# Designing a minibinder for a Chloroflexota cohesin domain-containing protein

Target sequence, possibly one domain of the protein: MPILATRANNVGSLEFVLVYDPAKLELAQVERGLLSGDALIDSSSPGPGRLWAGIIDINGMDGSGPVAVVKFKVRDNVGGTMPLSLESIYAYDANTLVDILTTTTPGEFSGARLTPLSPIVTFQ

Starting minibinder, 82 residues: RKIKLDELTREEIIKLSIEVLEYVEEYGSLSEDYQDEIDKTEYKLMFFVSKMGERLKDRFDDEDEFEEMLYKRLKRFNKKLQ

Predicted starting complex, target first:
């Protein structure tokens, strides 16, 4: 499931916490997205149902698209939709180091039948 | 000629990370003096990693545990640059 960014302009670092239902989803892996193909990425779990990710691109990330790809396993006998949200979002310009204002749109994960709705970070 | 981060001790890296944060917080830019002594890419990395770590400082009861987390993250990210 991609974590999407929109209107990235020279983003040198981005961090966020992804919030999910740990009773329904098991975290498997975190990978780079298309916008972060040359970036450095780290992740850790600050608690159940939470995934912190930190992304650094010294040359800056630009455009719109996947900034990270989060892989889940859907737990057995779990149906319906599962909410996905981003919190604690911080970003900085790659050259000026000034913080970048962001907004977020929550997503949803549908197990087997629907295309997942990715959470979105929008840079201002 | 320029000093690389992998040549510095743990104490030197932590001290430099604090100085970098304080400088950018006060002047809004990277120090040109540090850019002459340290590779610019590694200097930016130090700022971004230190800024991410600063938000976690209150989650540690022991300052040494916080500094170890910061040091390990900086070493991990710096290794990926190579």
């Amino acid at each position: 499931m991609p974590i999407l960014a929109t209107r990235a302009n020279n983003v040198g670092s981005l961090e966020f916490v992804l919030v999910y239902d740990p009773a329904k989803l098991e975290l498997a892996q975190v990978e780079r997205g298309l916008l972060s193909g040359d970036a450095l990425i780290d992740s850790s779990s600050p608690g159940p149902g939470r995934l912190w990710a930190g992304i650094i691109d010294i040359n800056g990330m630009d455009g719109s698209g996947p900034v990270a790809v989060v892989k889940f396993k859907v737990r057995d006998n779990v149906g319906g939709t599962m909410p996905l949200s981003l919190e604690s979002i911080y970003a900085y310009d790659a050259n000026t180091l000034v913080d970048i204002l962001t907004t977020t749109t929550p997503g949803e994960f549908s197990g087997a039948r629907l295309t997942p709705l990715s959470p979105i970070v929008t840079f201002q | 000629r320029k000093i690389k981060l992998d040549e510095l001790t743990r104490e030197e890296i932590i001290k430099l990370s604090i100085e970098v944060l304080e400088y950018v917080e006060e002047y809004g830019s990277l120090s040109e003096d540090y850019q002459d002594e340290i590779d610019k890419t590694e200097y930016k990395l130090m700022f971004f990693v230190s800024k991410m770590g600063e938000r976690l400082k209150d989650r540690f009861d022991d300052e040494d545990e916080f500094e170890e987390m910061l040091y390990k993250r900086l070493k991990r990210f710096n290794k990926k640059l190579q």

The site lies across the target's strands and adjoining loops. It offers aliphatic side chains (L40, I56, I58, L97), aromatic rings (W52, Y90, Y92), two glycines (G12, G54) and two acids (E15, D42). The binder meets it mainly with helices 3 and 4.

Every structure and outcome here is computed, with no experimental measurement behind it. The starting design is our first lead, and all replacements are in the binder.

## 1. Positions 47, 52 and 55

Do F47W, M52N and R55K sacrifice binding strength? Yes, predicted strength drops. On helix 3, the new tryptophan adds contact with target Y92, but asparagine trades methionine's packing on target E15, W52, G54 and I56 for a hydrogen bond to S13. Lysine loses arginine's salt bridge to target E15 and hydrogen bond to Y92. These losses probably outweigh the gains.

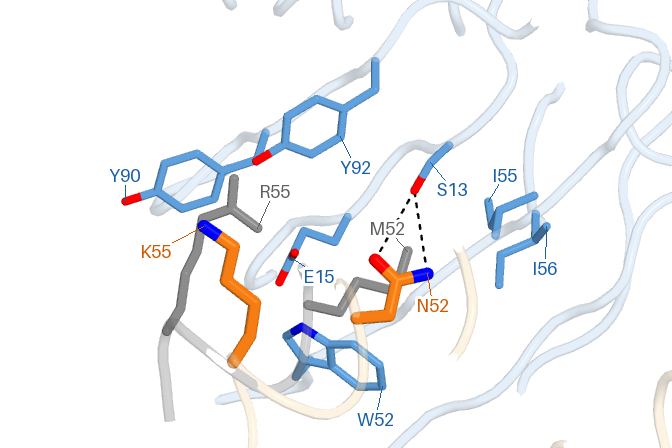
M52N and R55K near target S13, E15, W52 and Y92, with old side chains gray, new ones orange and target residues blue. Only one of the repeated predictions is pictured each time, with dashes for its possible hydrogen bonds; some don't hold up in repeat predictions, and the text doesn't count them.

## 2. Positions 24 and 30

How do V24L and L30Y change binding? They erode it in the model. V24 in helix 1 and L30 in a loop both rest against target L97, and neither larger replacement keeps a steady contact. Binder Y43 reaches L97 instead, apparently without making up the difference.

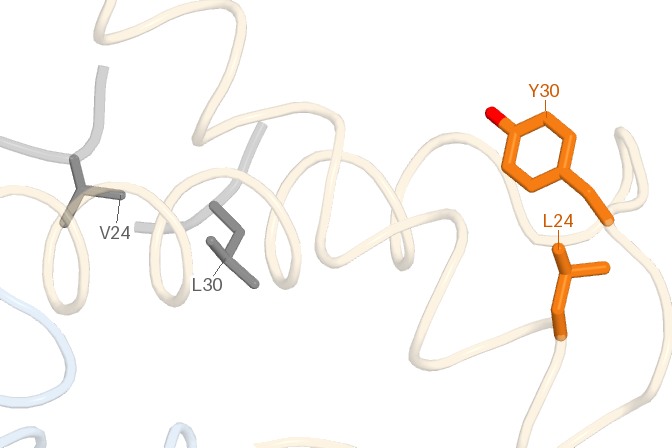
V24L and L30Y, with the old binder laid onto the new pose and no target residue close enough to draw.

## 3. Positions 44 and 76

What's the likely effect of K44L and R76H? Likely a loss in binding. Leucine still touches target I58 but cannot make lysine's hydrogen bonds to target N95 and the A94 backbone. On helix 4, the shorter, mostly neutral histidine loses the salt bridge to target D42. Either loss could matter.

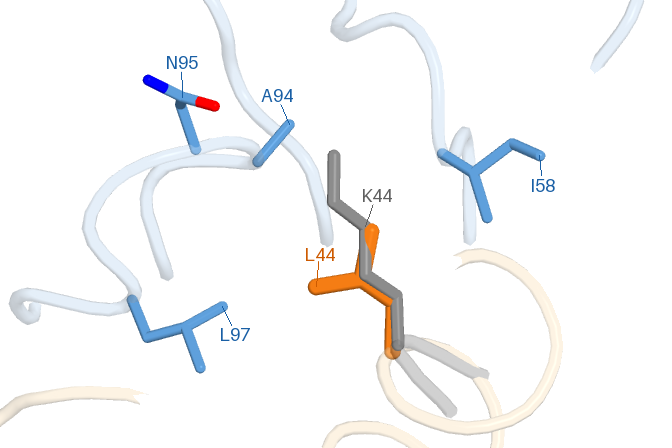
K44L beside target I58, A94, N95 and L97.

## 4. Positions 49, 52 and 55

Do V49G, M52Y and R55I cost binding strength? Yes, predicted strength falls sharply. The binder cannot be placed reliably, so there are no new contacts to read. Glycine may destabilize helix 3, tyrosine may fit poorly, and isoleucine cannot pair with target E15 as arginine does.

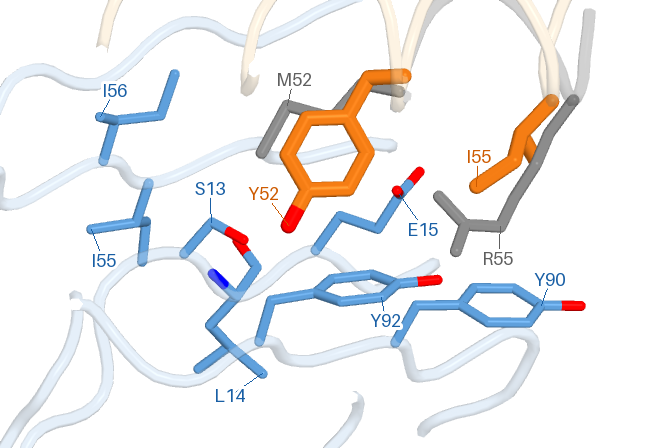
M52Y and R55I, laid onto the earlier design's pose, near target S13, E15, I56 and Y92.

## 5. Positions 44, 48 and 77

What do K44M, F48I and F77M do to binding? They weaken it, by prediction. M44 gains nonpolar contacts but has no hydrogen bonds, while I48 and M77 each cover less of the target than phenylalanine does. The pose shifts, and binder M52 leaves target E15, G54 and I56, suggesting a poorer fit along helix 3.

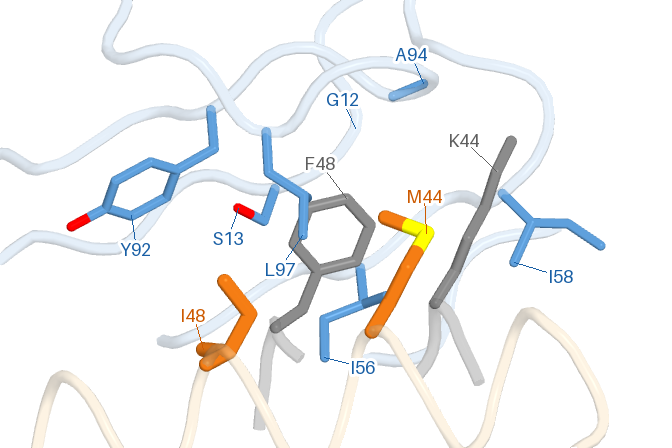
F48I and K44M among target G12, S13, I56, I58, Y92 and L97.

## 6. Positions 30 and 45

What should we expect from L30M and L45I? Likely no real change in binding. M30 lets go of target L97, and position 45 on helix 3 swaps target I56 for I58, one aliphatic partner for another. The starting design remains the current lead.

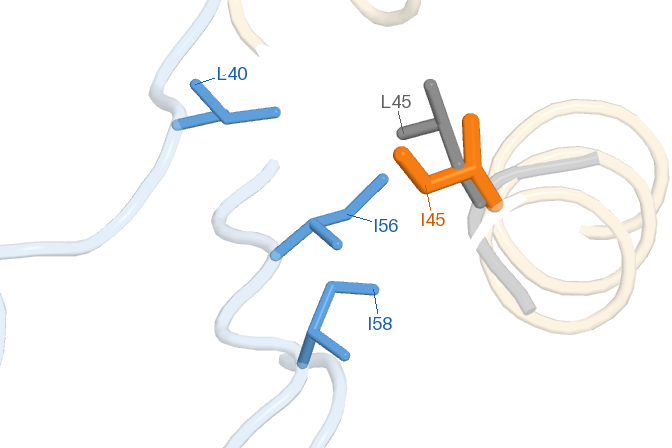
L45I near target L40, I56 and I58.

## 7. Positions 48 and 55

Do F48L and R55H sacrifice binding strength? No, predicted strength improves. Leucine keeps target G12, S13, I56 and L97 while releasing I58 and Y92. Histidine exchanges the salt bridge to target E15 for a hydrogen bond and still lies against Y90.

Binder V49, L56 and R59 gain contacts with target I56, W52 and S44, respectively, so the smaller side chains may let helix 3 settle better. We cannot divide the credit, and both replacements enter the current lead.

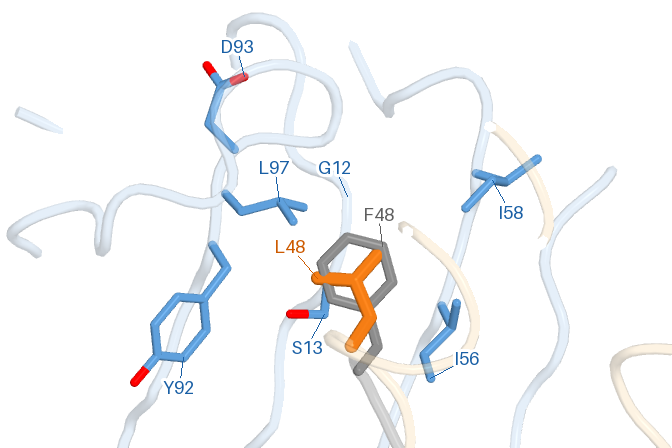
F48L among target G12, S13, I56, I58, Y92 and L97.

## 8. Positions 80 and 81

How do K80A and L81Y alter binding? They boost it in the model. At the end of helix 4, alanine removes a positive charge close to target R32 and still touches L40. Where leucine only grazes target I58, tyrosine lies against L40 and I58 and hydrogen-bonds to the I58 backbone. Less repulsion and fuller packing could both help, and the pair is carried forward.

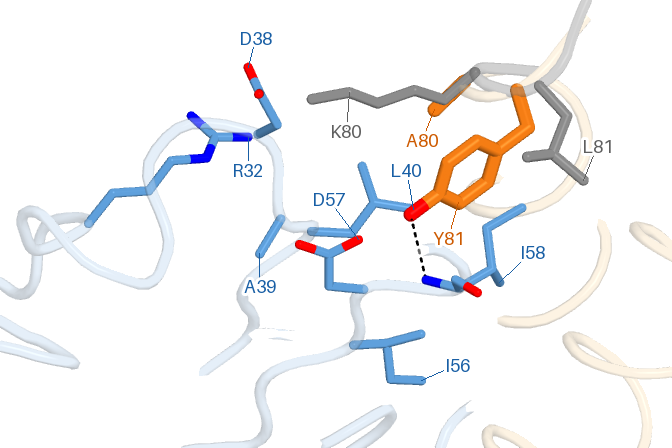
L81Y and K80A near target R32, L40 and I58.

## 9. Positions 40 and 52

What's the likely effect of K40Y and M52F? Likely a large loss in binding. Y40, on helix 3, merely brushes target N95. Phenylalanine keeps methionine's partners and adds target S13 and W52. Elsewhere, binder V24 leaves target L97, K44 loses its hydrogen bond to N95, and R59 leaves W52. These changes do not clearly explain so large a drop.

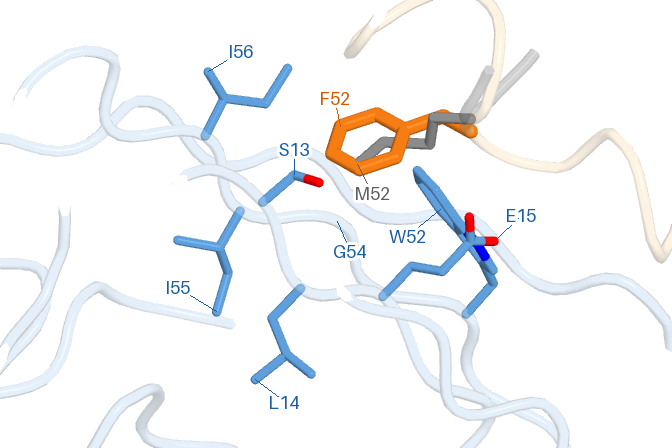
M52F over target S13, E15, W52, G54 and I56.

## 10. Positions 49, 52 and 62

Do V49A, M52F and D62S give up binding strength? Yes, a great deal of predicted strength. F52 makes the same broad contact, but alanine hardly reaches target I56, which valine covers, and binder R59 again leaves target W52. Loop position 62 has no steady target contact either way. The contacts leave the size of the loss unexplained.

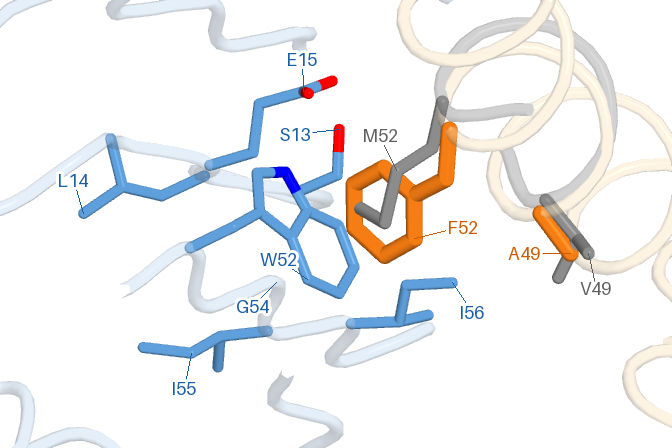
M52F and V49A near target W52, G54 and I56.

## 11. Positions 46, 52 and 56

How do M46I, M52F and L56E change binding? They strengthen it, by prediction. F52 again spans target S13, E15, W52, G54, I55 and I56, where the absence of a side chain at G54 plausibly leaves room for a ring. I46 makes no steady target contact, and E56 touches target W52 as leucine does. Binder L48 gains target Y92, and R73 gains W52.

The same F52 contacts appear in designs 9 and 10, so its value seems to depend on the accompanying replacements. All three enter the current lead.

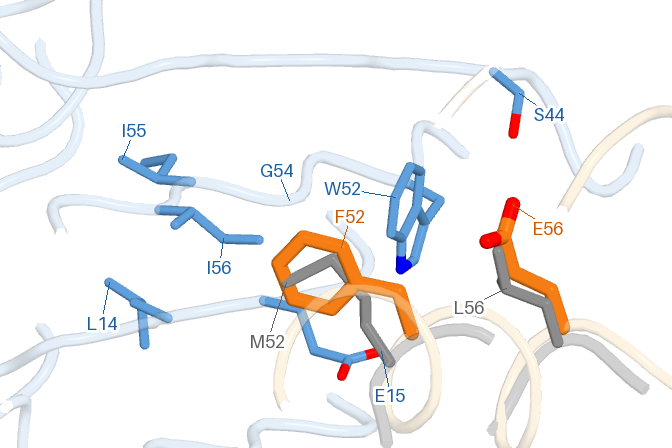
M52F and L56E near target E15, S44, W52, G54 and I56.

## 12. Positions 40 and 64

What should we expect from K40Y and D64E? Likely weaker binding. Y40 again only skims target N95, and position 64 on helix 4 has no steady target contact. Binder L45 and V49 gain target I56, but R59 leaves W52. That departure also accompanies designs 9 and 10, though it may be a symptom rather than a cause.

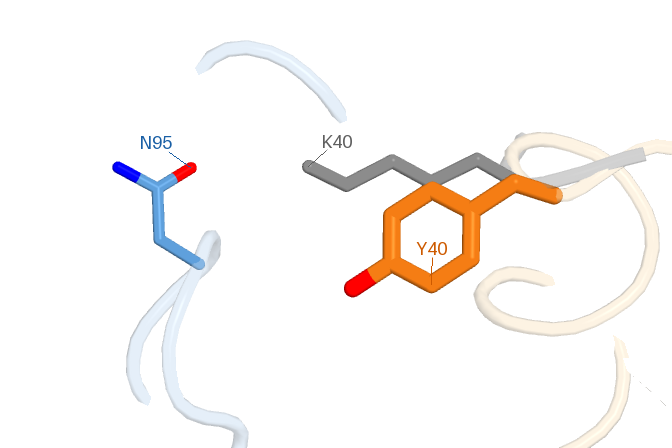
K40Y beside target N95.

## 13. Positions 44, 56 and 77

Do K44H, E56M and F77M sacrifice binding strength? Yes, predicted strength falls steeply. Histidine leaves target I58 and the A94 backbone for L97 and the N95 backbone, and binder L48 loses target Y92. Both methionines keep their predecessors' partners, although a flexible chain may cover target L40 and I56 less well than F77's ring.

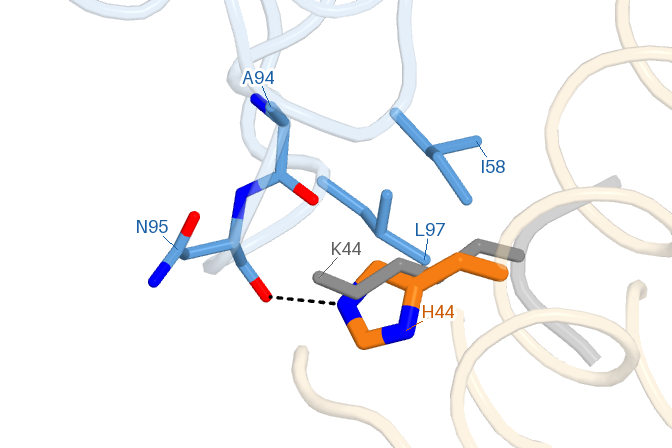
K44H among target I58, A94, N95 and L97.

## 14. Positions 39, 47 and 49

What do D39T, F47Y and V49A do to binding? They erode it in the model. Y47 keeps target L97 but loses Y92, and binder A80 slips off target L40. Loop position 39 has no steady target contact, and position 49 only grazes target I56 before and after. Poorer aromatic packing at 47 is one possible cause.

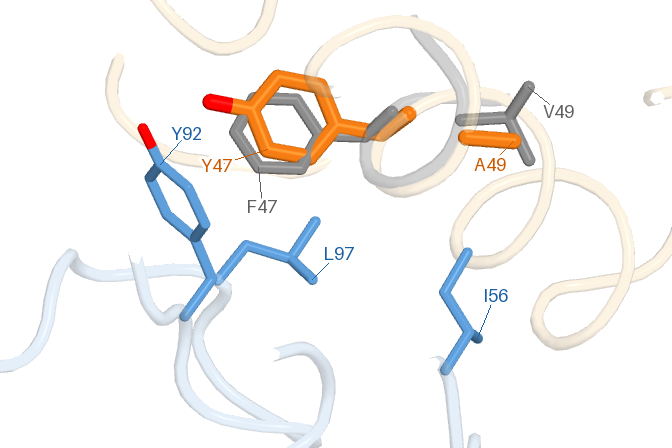
F47Y and V49A near target I56, Y92 and L97.

## 15. Positions 3, 4 and 47

What's the likely effect of I3V, K4D and F47Y? Likely a loss in binding. Loop positions 3 and 4 make no steady target contact, and Y47 again loses target Y92. This strengthens the suspicion that the hydroxyl is unhelpful, though it is never tested alone.

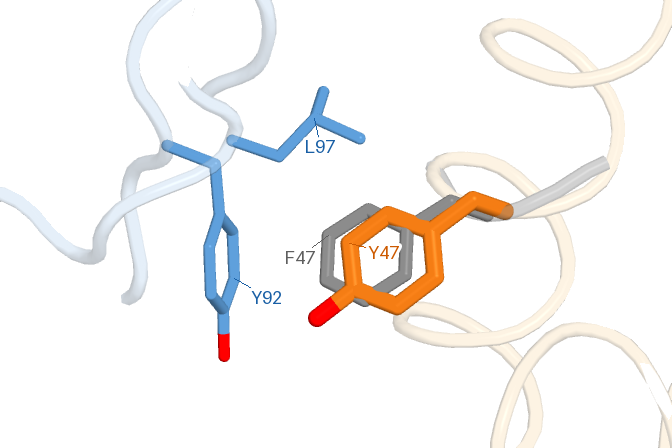
F47Y beside target Y92 and L97.

## 16. Positions 44, 77 and 81

Do K44R, F77L and Y81E cost binding strength? Yes, the predicted loss is large. Arginine adds contacts, including a hydrogen bond to the target's I58 backbone, and L77 keeps target L40 and I56. Glutamate, however, loses all of Y81's packing and its hydrogen bond. A charge in place of that ring is a plausible cause, though binder L48 also leaves target Y92.

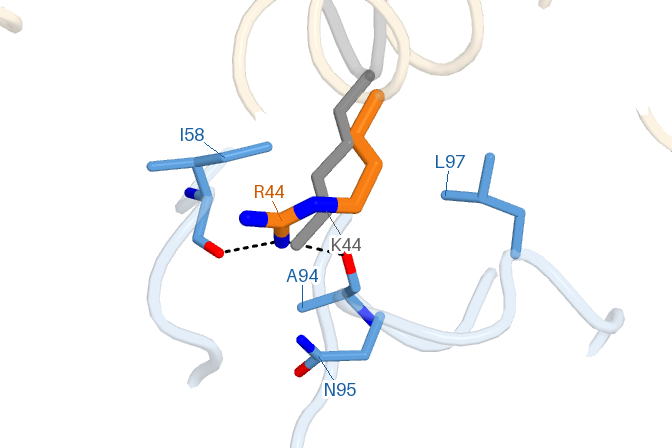
K44R among target I58, A94, N95 and L97.

## 17. Positions 52, 59 and 73

How do F52I, R59E and R73L change binding? They erode it severely in the model. Isoleucine retains only target W52 and I56 from phenylalanine's broad footprint. Both arginines' contacts with target W52 disappear, as does R73's salt bridge to D42. Thinner packing and less positive charge on an acidic surface probably both contribute.

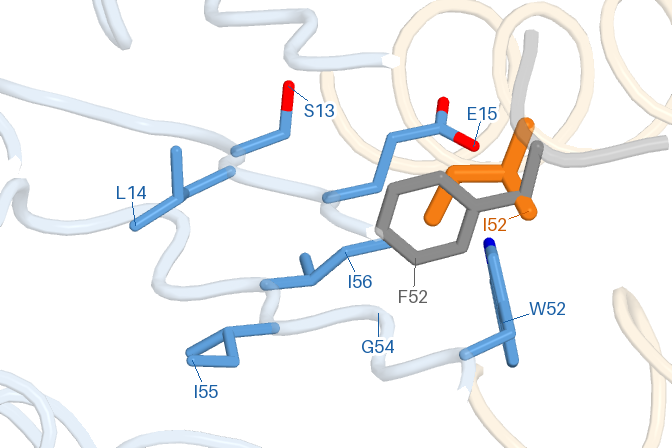
F52I over target S13, E15, W52, G54 and I56.

## What this target wants

Design 11 is the best overall, carrying M46I, F48L, M52F, R55H, L56E, K80A and L81Y. Its modelled interface is confident, and it is predicted to bind far better than the start.

Final sequence: RKIKLDELTREEIIKLSIEVLEYVEEYGSLSEDYQDEIDKTEYKLIFLVSKFGEHEKDRFDDEDEFEEMLYKRLKRFNKAYQ

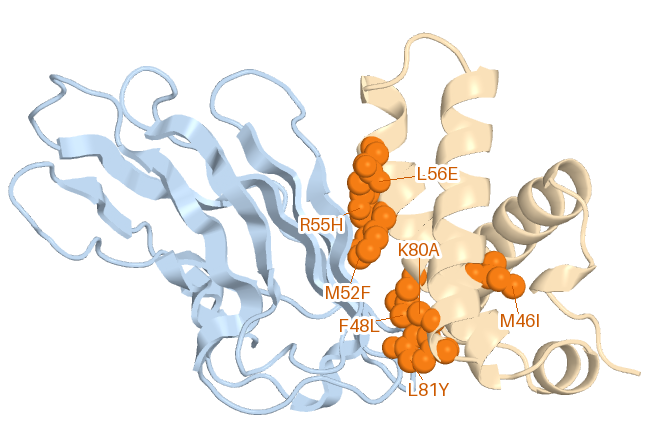
The final complex, target pale blue and binder pale orange, with side chains that differ from the start as orange spheres.

Because replacements come in groups, the lessons for single positions are inferences. The predictions favor a nonpolar face on helix 3: phenylalanine at 47 against target Y92 and L97, leucine at 48 against I56, and phenylalanine at 52 over G54, the last only when accompanied by I46 and E56 in these designs. On helix 4 they favor F77 and Y81 around target L40, with a small, neutral residue at 80 near R32.

Around that core, they favor polar side chains matched to a partner: binder K44 to the target's A94 backbone, H55 to E15, R73 and R76 to D42, and R59 lying against W52.

They argue against replacing those anchors, shrinking binder V49, putting tyrosine at 40 or 47, or placing an acid at 81. Extra contacts at one position do not ensure better predicted binding when the rest of the interface gives way.